Tuning a minibinder against a nucleotidyl transferase domain

The binder covers a short target helix and the strand and loops beside it, a surface where exposed leucines and a valine lie among charged and polar side chains. The target is a polymerase nucleotidyl transferase domain-containing protein from the Patescibacteria group.

Target sequence: MNSNLNQISPKIKEIKKKVVPILKEADVIRSSLFGSVVRGEATKDSDIDMLVELPKEKSLLDLVRLEHKLEEVLGKKVDLVTYNSIHPLLKGYIYRDELRIF

Starting minibinder, 91 residues: MKEVVIEFLESTQKAFAKEEQIREKARRALALIKKSDVTDEELIEVVKKLYRRISRNYGRRAAEKAKNVMINAIEKHGGEENREDFSFMLN

In silico complex, binder last:
């Protein structure tokens, strides 16, 4: 259930502002936040979990390089996951906590 | 380090020939790594992401196969100092 009473935290708004220019420069087709940062359960040691869709020709190295750029801007470890790498049995759980960036 | 990761990616394509998504991800990463200046840190992270996908999507037996591929790559290229770098999959 998604209710109008759910509030996007100031931390999430700051994350979105910082990452959108980088994601667009890297030709990211769509992206979301998920996991503990969306649930409000993140600690100082928690990775920021992000879903991205990259153009078909991009490789794991491109993903790693994008991840490093995001880490530099956010000052935190970032774990980029592509939408097609999610195990089918986990999709429901991940999409329940998904917060679209674009 | 690069020689170990190249061998790992080449051997992974053979070991996972029937798992098209793994084979193709290894192939594409290898092609770019061969053409680029790549840091050791980037190489380790590429292996980590591929290993995590194998483990999550194909289970423990597939993860063991990937682990054995890395062990063989380290042994082939004399990369014993690199075992610590890959502890996320070798422990």
């Amino acid at each position: 259930m998604n209710s109008n009473l759910n509030q996007i935290s100031p931390k999430i708004k700051e994350i979105k502002k910082k990452v959108v220019p980088i994601l667009k420069e890297a030709d990211v087709i769509r992206s979301s936040l998920f996991g503990s940062v969306v649930r409000g359960e993140a600690t100082k040691d928690s990775d920021i979990d992000m879903l991205v869709e990259l153009p078909k020709e991009k490789s794991l190295l491109d993903l790693v390089r994008l991840e490093h750029k995001l880490e530099e801007v956010l000052g935190k470890k970032v774990d980029l996951v592509t939408y097609n790498s999610i195990h089918p049995l986990l999709k429901g759980y991940i999409y329940r906590d998904e917060l679209r960036i674009f | 380090m690069k020689e170990v990761v190249i061998e790992f990616l080449e051997s992974t394509q053979k070991a996972f020939a029937k798992e098209e998504q793994i084979r193709e991800k290894a192939r594409r990463a290898l092609a770019l790594i061969k053409k680029s200046d790549v840091t050791d840190e980037e190489l380790i992270e590429v292996v980590k992401k591929l290993y995590r996908r194998i483990s999550r999507n194909y289970g423990r037996r597939a993860a063991e196969k990937a682990k054995n591929v890395m062990i063989n790559a380290i042994e082939k290229h004399g990369g014993e100092e690199n075992r610590e770098d890959f502890s996320f999959m070798l422990n």

On the target, L60, L61, L63 and V64 form a hydrophobic patch bordered by D62, R65, E67, H68 and E71. The neighbouring strand carries D79 and L80, and a loop runs from N84 to H87. The binder meets this surface with helix 2, helix 3 and the loop between them.

Every structure and binding outcome here is computed, and nothing has been measured. Each variant is built on and compared with the baseline, the best design up to that point. From here on, residues belong to the binder unless marked as the target's.

1. Relative to the starting baseline, V46M is predicted to bind far worse. V46, on helix 3, sits against target L60, L61 and V64, and with methionine there the complex cannot be modelled reliably. A compact side chain probably fits this patch where a longer one crowds it.

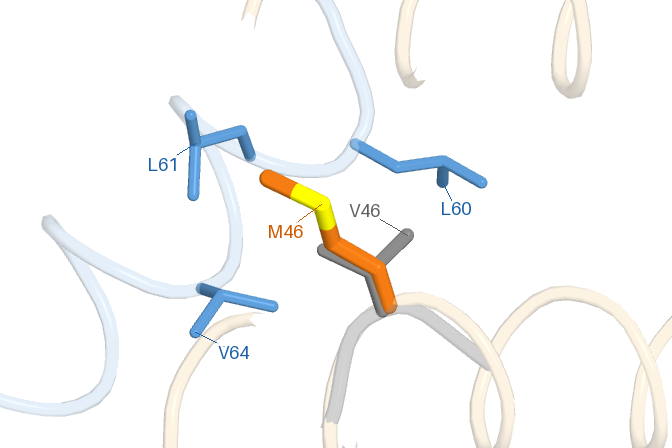
V46M laid onto the earlier design's pose near target L60, L61 and V64, with the old side chain gray, the new one orange and target residues blue. Only one of the repeated predictions is pictured each time, with dashes for its possible hydrogen bonds; the discussion ignores those that don't recur across predictions.

2. Following K49V/R56T, the binder is expected to hold the target less tightly. On helix 3, K49 lies across target L63 and V64, forms salt bridges with target E67 and D79, and hydrogen-bonds to the target's L80 backbone, while R56 only grazes target H87. The variant's placement is uncertain. Losing the lysine is the likelier cause, though the swaps are not separated.

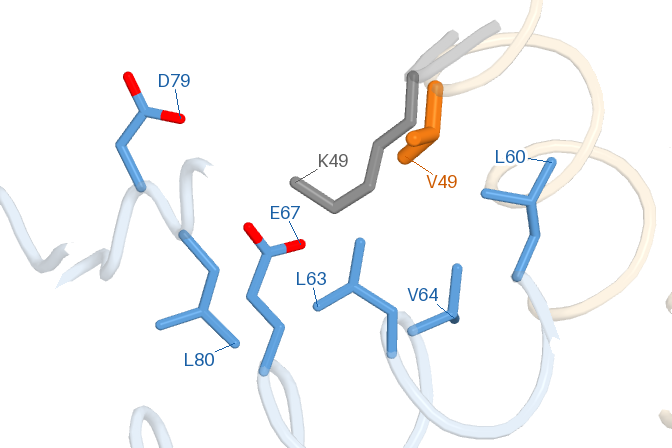
K49V with target L60, L63, V64, E67, D79 and L80.

3. The predicted grip of the V46R/R52F variant loosens sharply. No dependable binding arrangement emerges. R52, also on helix 3, only brushes target D79 in the baseline, so suspicion falls on the long, charged arginine at 46, facing the hydrophobic patch. That reading agrees with V46M, although R52F may contribute.

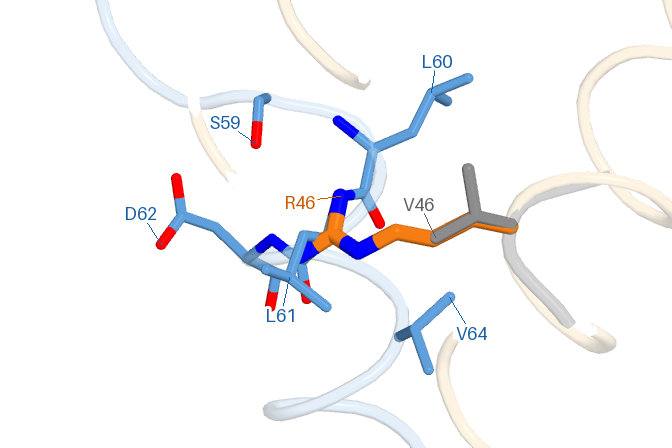
V46R laid onto the earlier design's pose near target L60, L61 and V64.

4. E42D/E45A is a probable impairment to modelled binding. On helix 3, E42 rests on target L61 and V64 and pairs with target R65, while E45 touches target V64 near the like charge of target E67. The new contacts cannot be assigned, but shortening both side chains plausibly sacrifices packing.

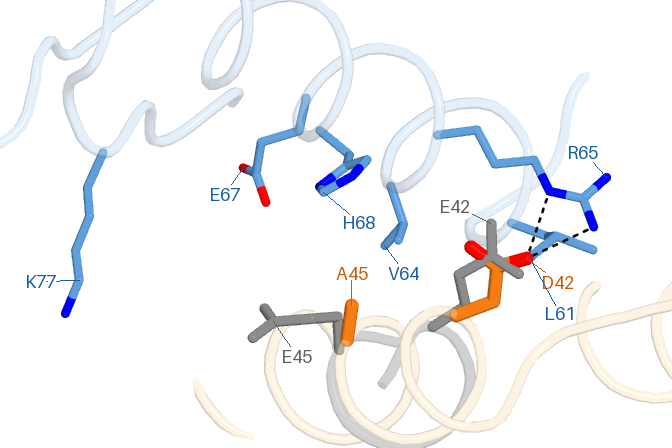
E42D/E45A with target L61, V64, R65 and E67.

5. The L32K/R56V swaps greatly increase the binder's predicted affinity. On helix 2, K32 keeps the leucine's contact with target L61 and adds a salt bridge to target D62, as suits a hydrocarbon stem with a charged tip. V56 settles against target H87 and makes a backbone hydrogen bond to it. Elsewhere, R28 meets target S59, and K49 loses its bridge to target D79. Either swap may drive the gain, and both enter the baseline.

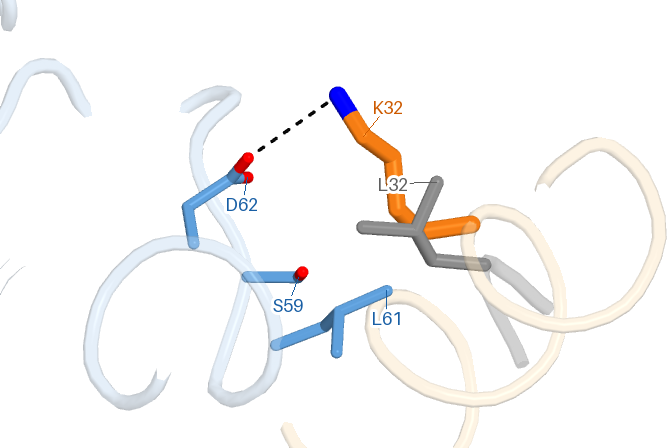
L32K with target S59, L61 and D62.

6. Following I33V/E42Q, computed binding is greatly reduced. Position 33, on helix 2, only skims target L61 with either side chain. Neutral Q42 touches target V64 but gives up the glutamate's hold on target L61 and R65, salt bridge included. R28 leaves target S59, while K49 regains target D79. The lost charge pair is a plausible cause, but I33V may share the blame.

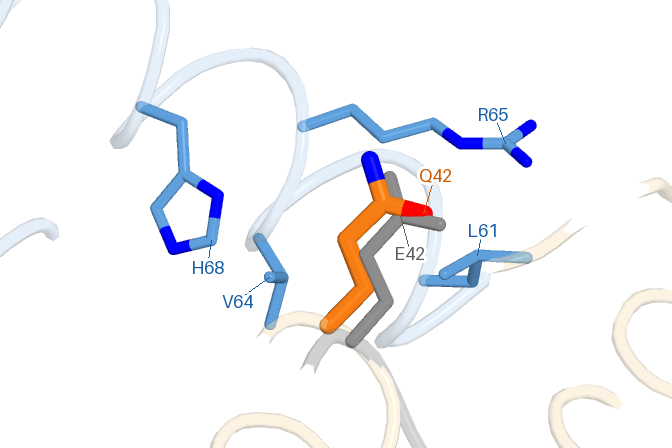
E42Q with target L61, V64, R65 and H68.

7. Compared with the baseline, K32Y/N57K is expected to bind far worse. The model finds no convincing placement for it. Tyrosine cannot reproduce the salt bridge from K32 to target D62, which may explain the drop. N57, on helix 3, has only glancing contact with target S85 and H87, though a lysine there could bring its own penalty.

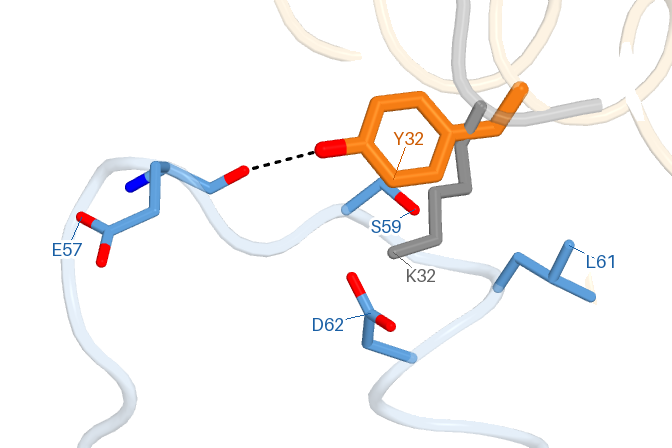
K32Y with target E57, S59, L61 and D62.

8. With R53F, the binder is predicted to hold the target more tightly. This helix 3 position trades the arginine's contact with target S85 for a ring against target N84. Elsewhere, R28 reaches target E57, E42 target V64, and R52 target V81. The flat, uncharged ring may seat the helix better against the target loop. R53F joins the baseline.

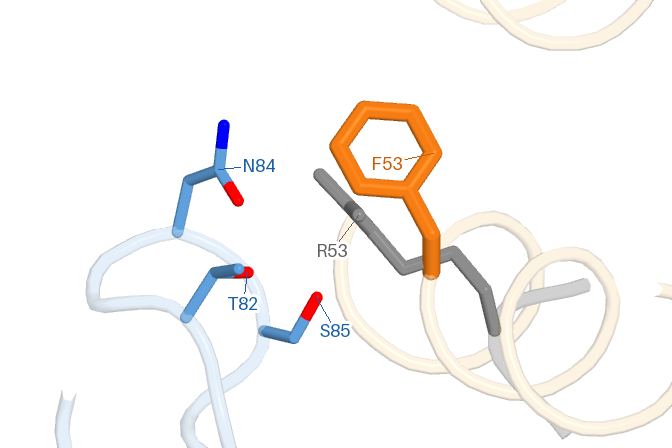
R53F with target T82, N84 and S85.

9. The modelled grip of the E42D/F53L variant loosens. D42 keeps target L61 and the bridge to target R65, and adds a hydrogen bond to target H68, but no longer packs against target V64 or R65. L53 scarcely reaches target N84, and R52 loses target V81 and S85. Reduced reach at either swapped position could be responsible.

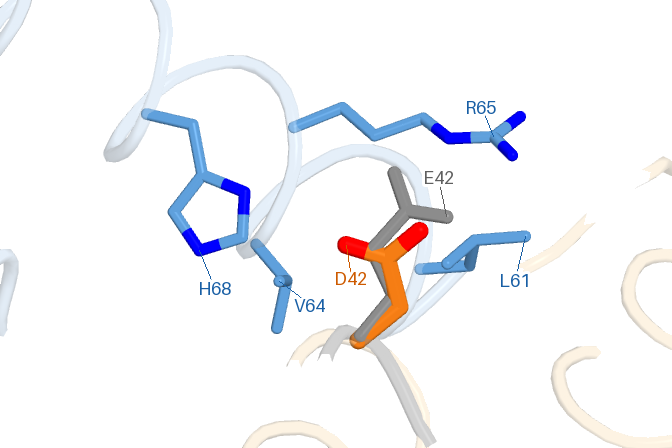
E42D with target L61, V64, R65 and H68.

10. For E41D/R52E, the prediction is an impairment. On helix 3, E41 leans on target H68, while R52 pairs with target D79, touches target V81 and hydrogen-bonds to the target's S85 backbone. Neither replacement keeps a lasting contact. Reversing the charge that faces target D79 seems the more costly change.

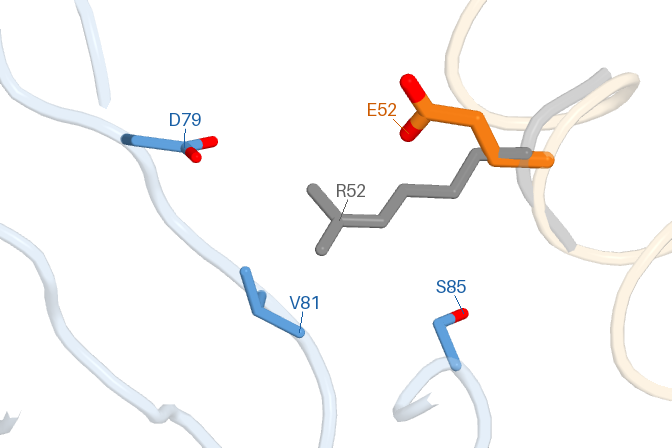
R52E with target D79, V81 and S85.

11. The E41K swap leaves predicted affinity about the same. Lysine rests against target H68 as glutamate does, suggesting that the sign of the charge matters little here. The baseline keeps E41.

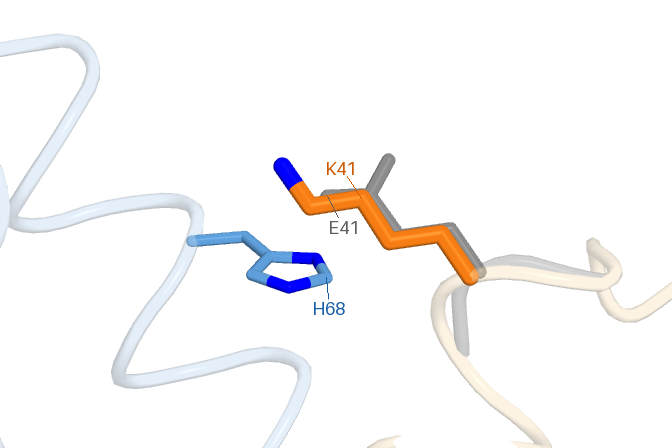
E41K with target H68.

12. Following I33V/L43F, modelled binding is much reduced. Position 43, on helix 3, has no persistent target contact before or after, yet the binder shifts. V33 now presses on target L61, K32 leaves that residue for the backbone of target K56 and K58, and R28 loses target E57 and S59. The bulky phenylalanine may disturb the binder's own packing, but I33V, also present in variant 6, remains a suspect.

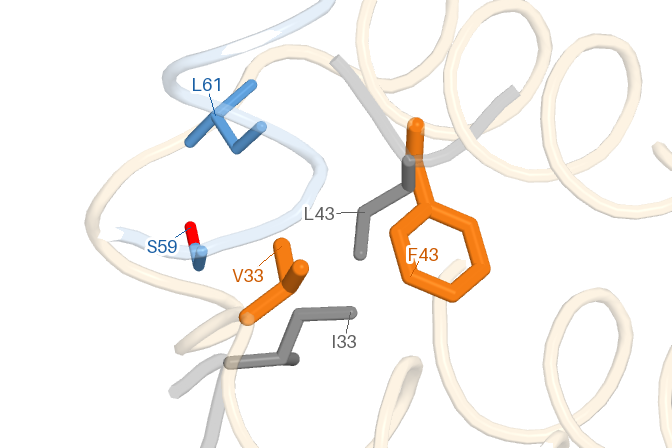
I33V/L43F near target S59 and L61, with the old binder laid onto the new pose.

13. Relative to the baseline, E45R/V56Y is predicted to bind better. Where E45 faces a like charge, R45 forms salt bridges with target E67 and E71. It keeps target V64 and both packs against and hydrogen-bonds to target H68, although the positive target K77 is close. Y56 retains target H87 but drops the valine's contacts with target S85 and I86. K49 recovers target D79, while R52 loses target V81 and S85. Better charge matching is the likely benefit, though it is not isolated, and both swaps are carried forward.

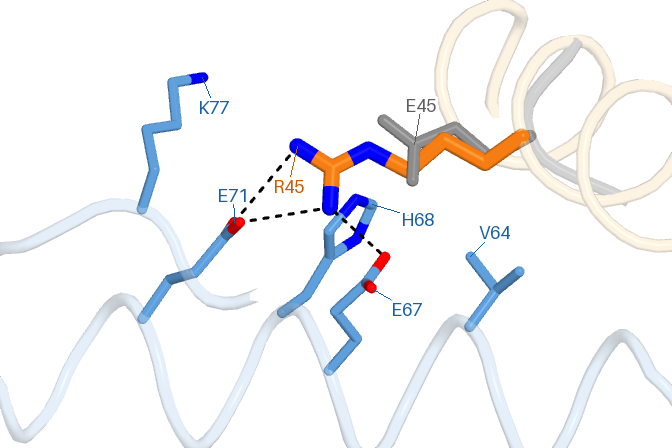
E45R with target V64, E67, H68, E71 and K77.

14. After E64L, the binder is expected to hold the target about as tightly as the baseline does. Neither side chain at this helix 4 position makes a sustained target contact, which probably explains the indifference. The swap is not kept.

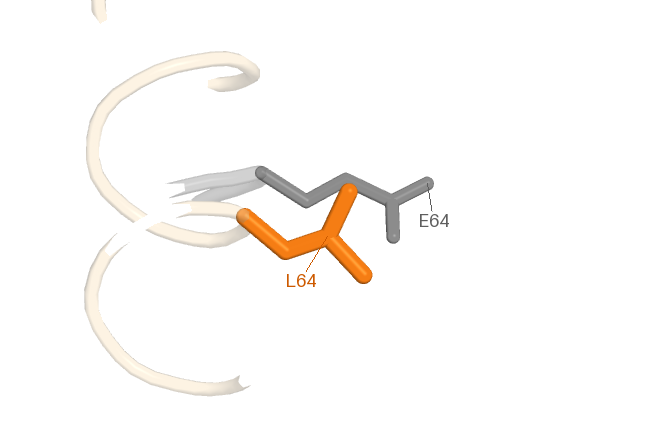
E64L, with no target residue close enough to be drawn.

15. The computed grip of the R45Y/Y56Q variant loosens. Y45 still lies against target V64 and H68 but lacks the arginine's salt bridges and hydrogen bond. Q56 only brushes target S85 and H87, and both F53 and N57 let go of target N84. Lost charge pairing and poorer seating on the loop may each contribute.

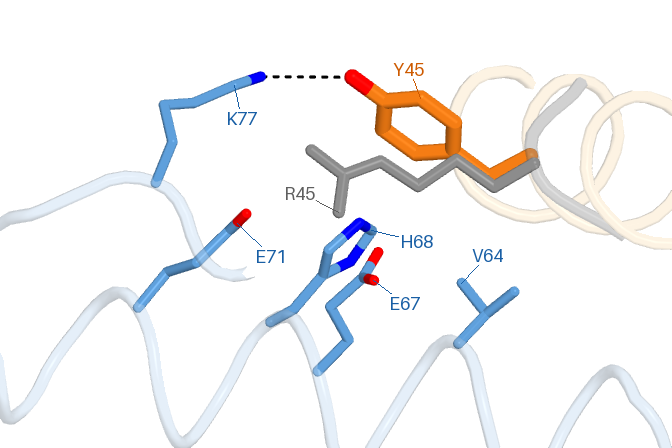
R45Y with target V64, E67, H68, E71 and K77.

16. K49N is a probable impairment to predicted binding. Asparagine makes only faint contact with target L60, L63, V64 and L80, losing the bridges to target E67 and D79 and the backbone hydrogen bond. V46 also slips off target V64. This lone swap supports the reading of variant 2 that the site favors a long, positive side chain.

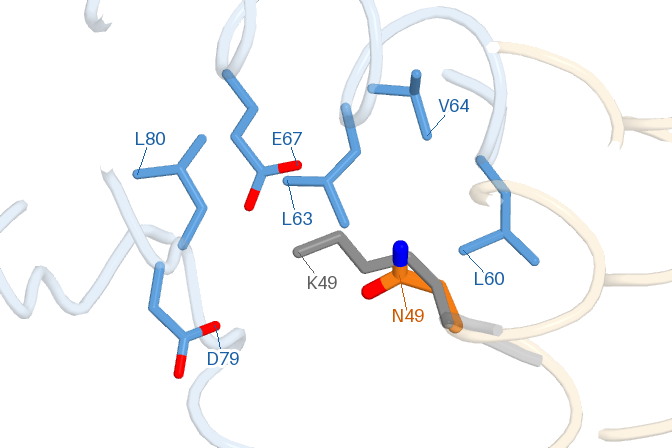
K49N with target L60, L63, V64, E67, D79 and L80.

The best design overall is variant 13, which differs from the start by L32K/E45R/R53F/R56Y. It is predicted to bind far better than the start, and its interface is modelled with confidence.

Final sequence: MKEVVIEFLESTQKAFAKEEQIREKARRALAKIKKSDVTDEELIRVVKKLYRFISYNYGRRAAEKAKNVMINAIEKHGGEENREDFSFMLN

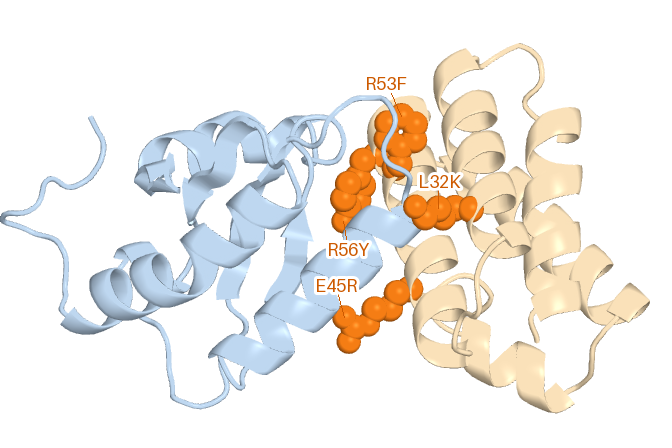
The whole final complex, with the target pale blue, the binder pale orange and the side chains that differ from the start as orange spheres.

For this target, the predictions favor a snug hydrophobic centre ringed by complementary charges. V38, V46 and L50 cover the patch formed by target L60, L61 and V64, with position 46 best kept compact. Around them, long charged side chains both pack and pair: K32 with target D62, E42 with target R65, R45 with target E67 and E71, and K49 with target E67 and D79. R52 also pairs with target D79. At the loop, aromatic F53 suits target N84, and valine or tyrosine at 56 can rest on target H87. Single swaps support the choices at 46, 49 and 53, while the rest are inferred from paired swaps or contacts alone.

The predictions tolerate lysine at 41 and leucine at 64. They argue against long side chains at 46 and short, neutral ones at 49. Less certainly, they also disfavor shortening or neutralizing E42, removing the positive charge at 32, 45 or 52, and altering I33 and L43 together.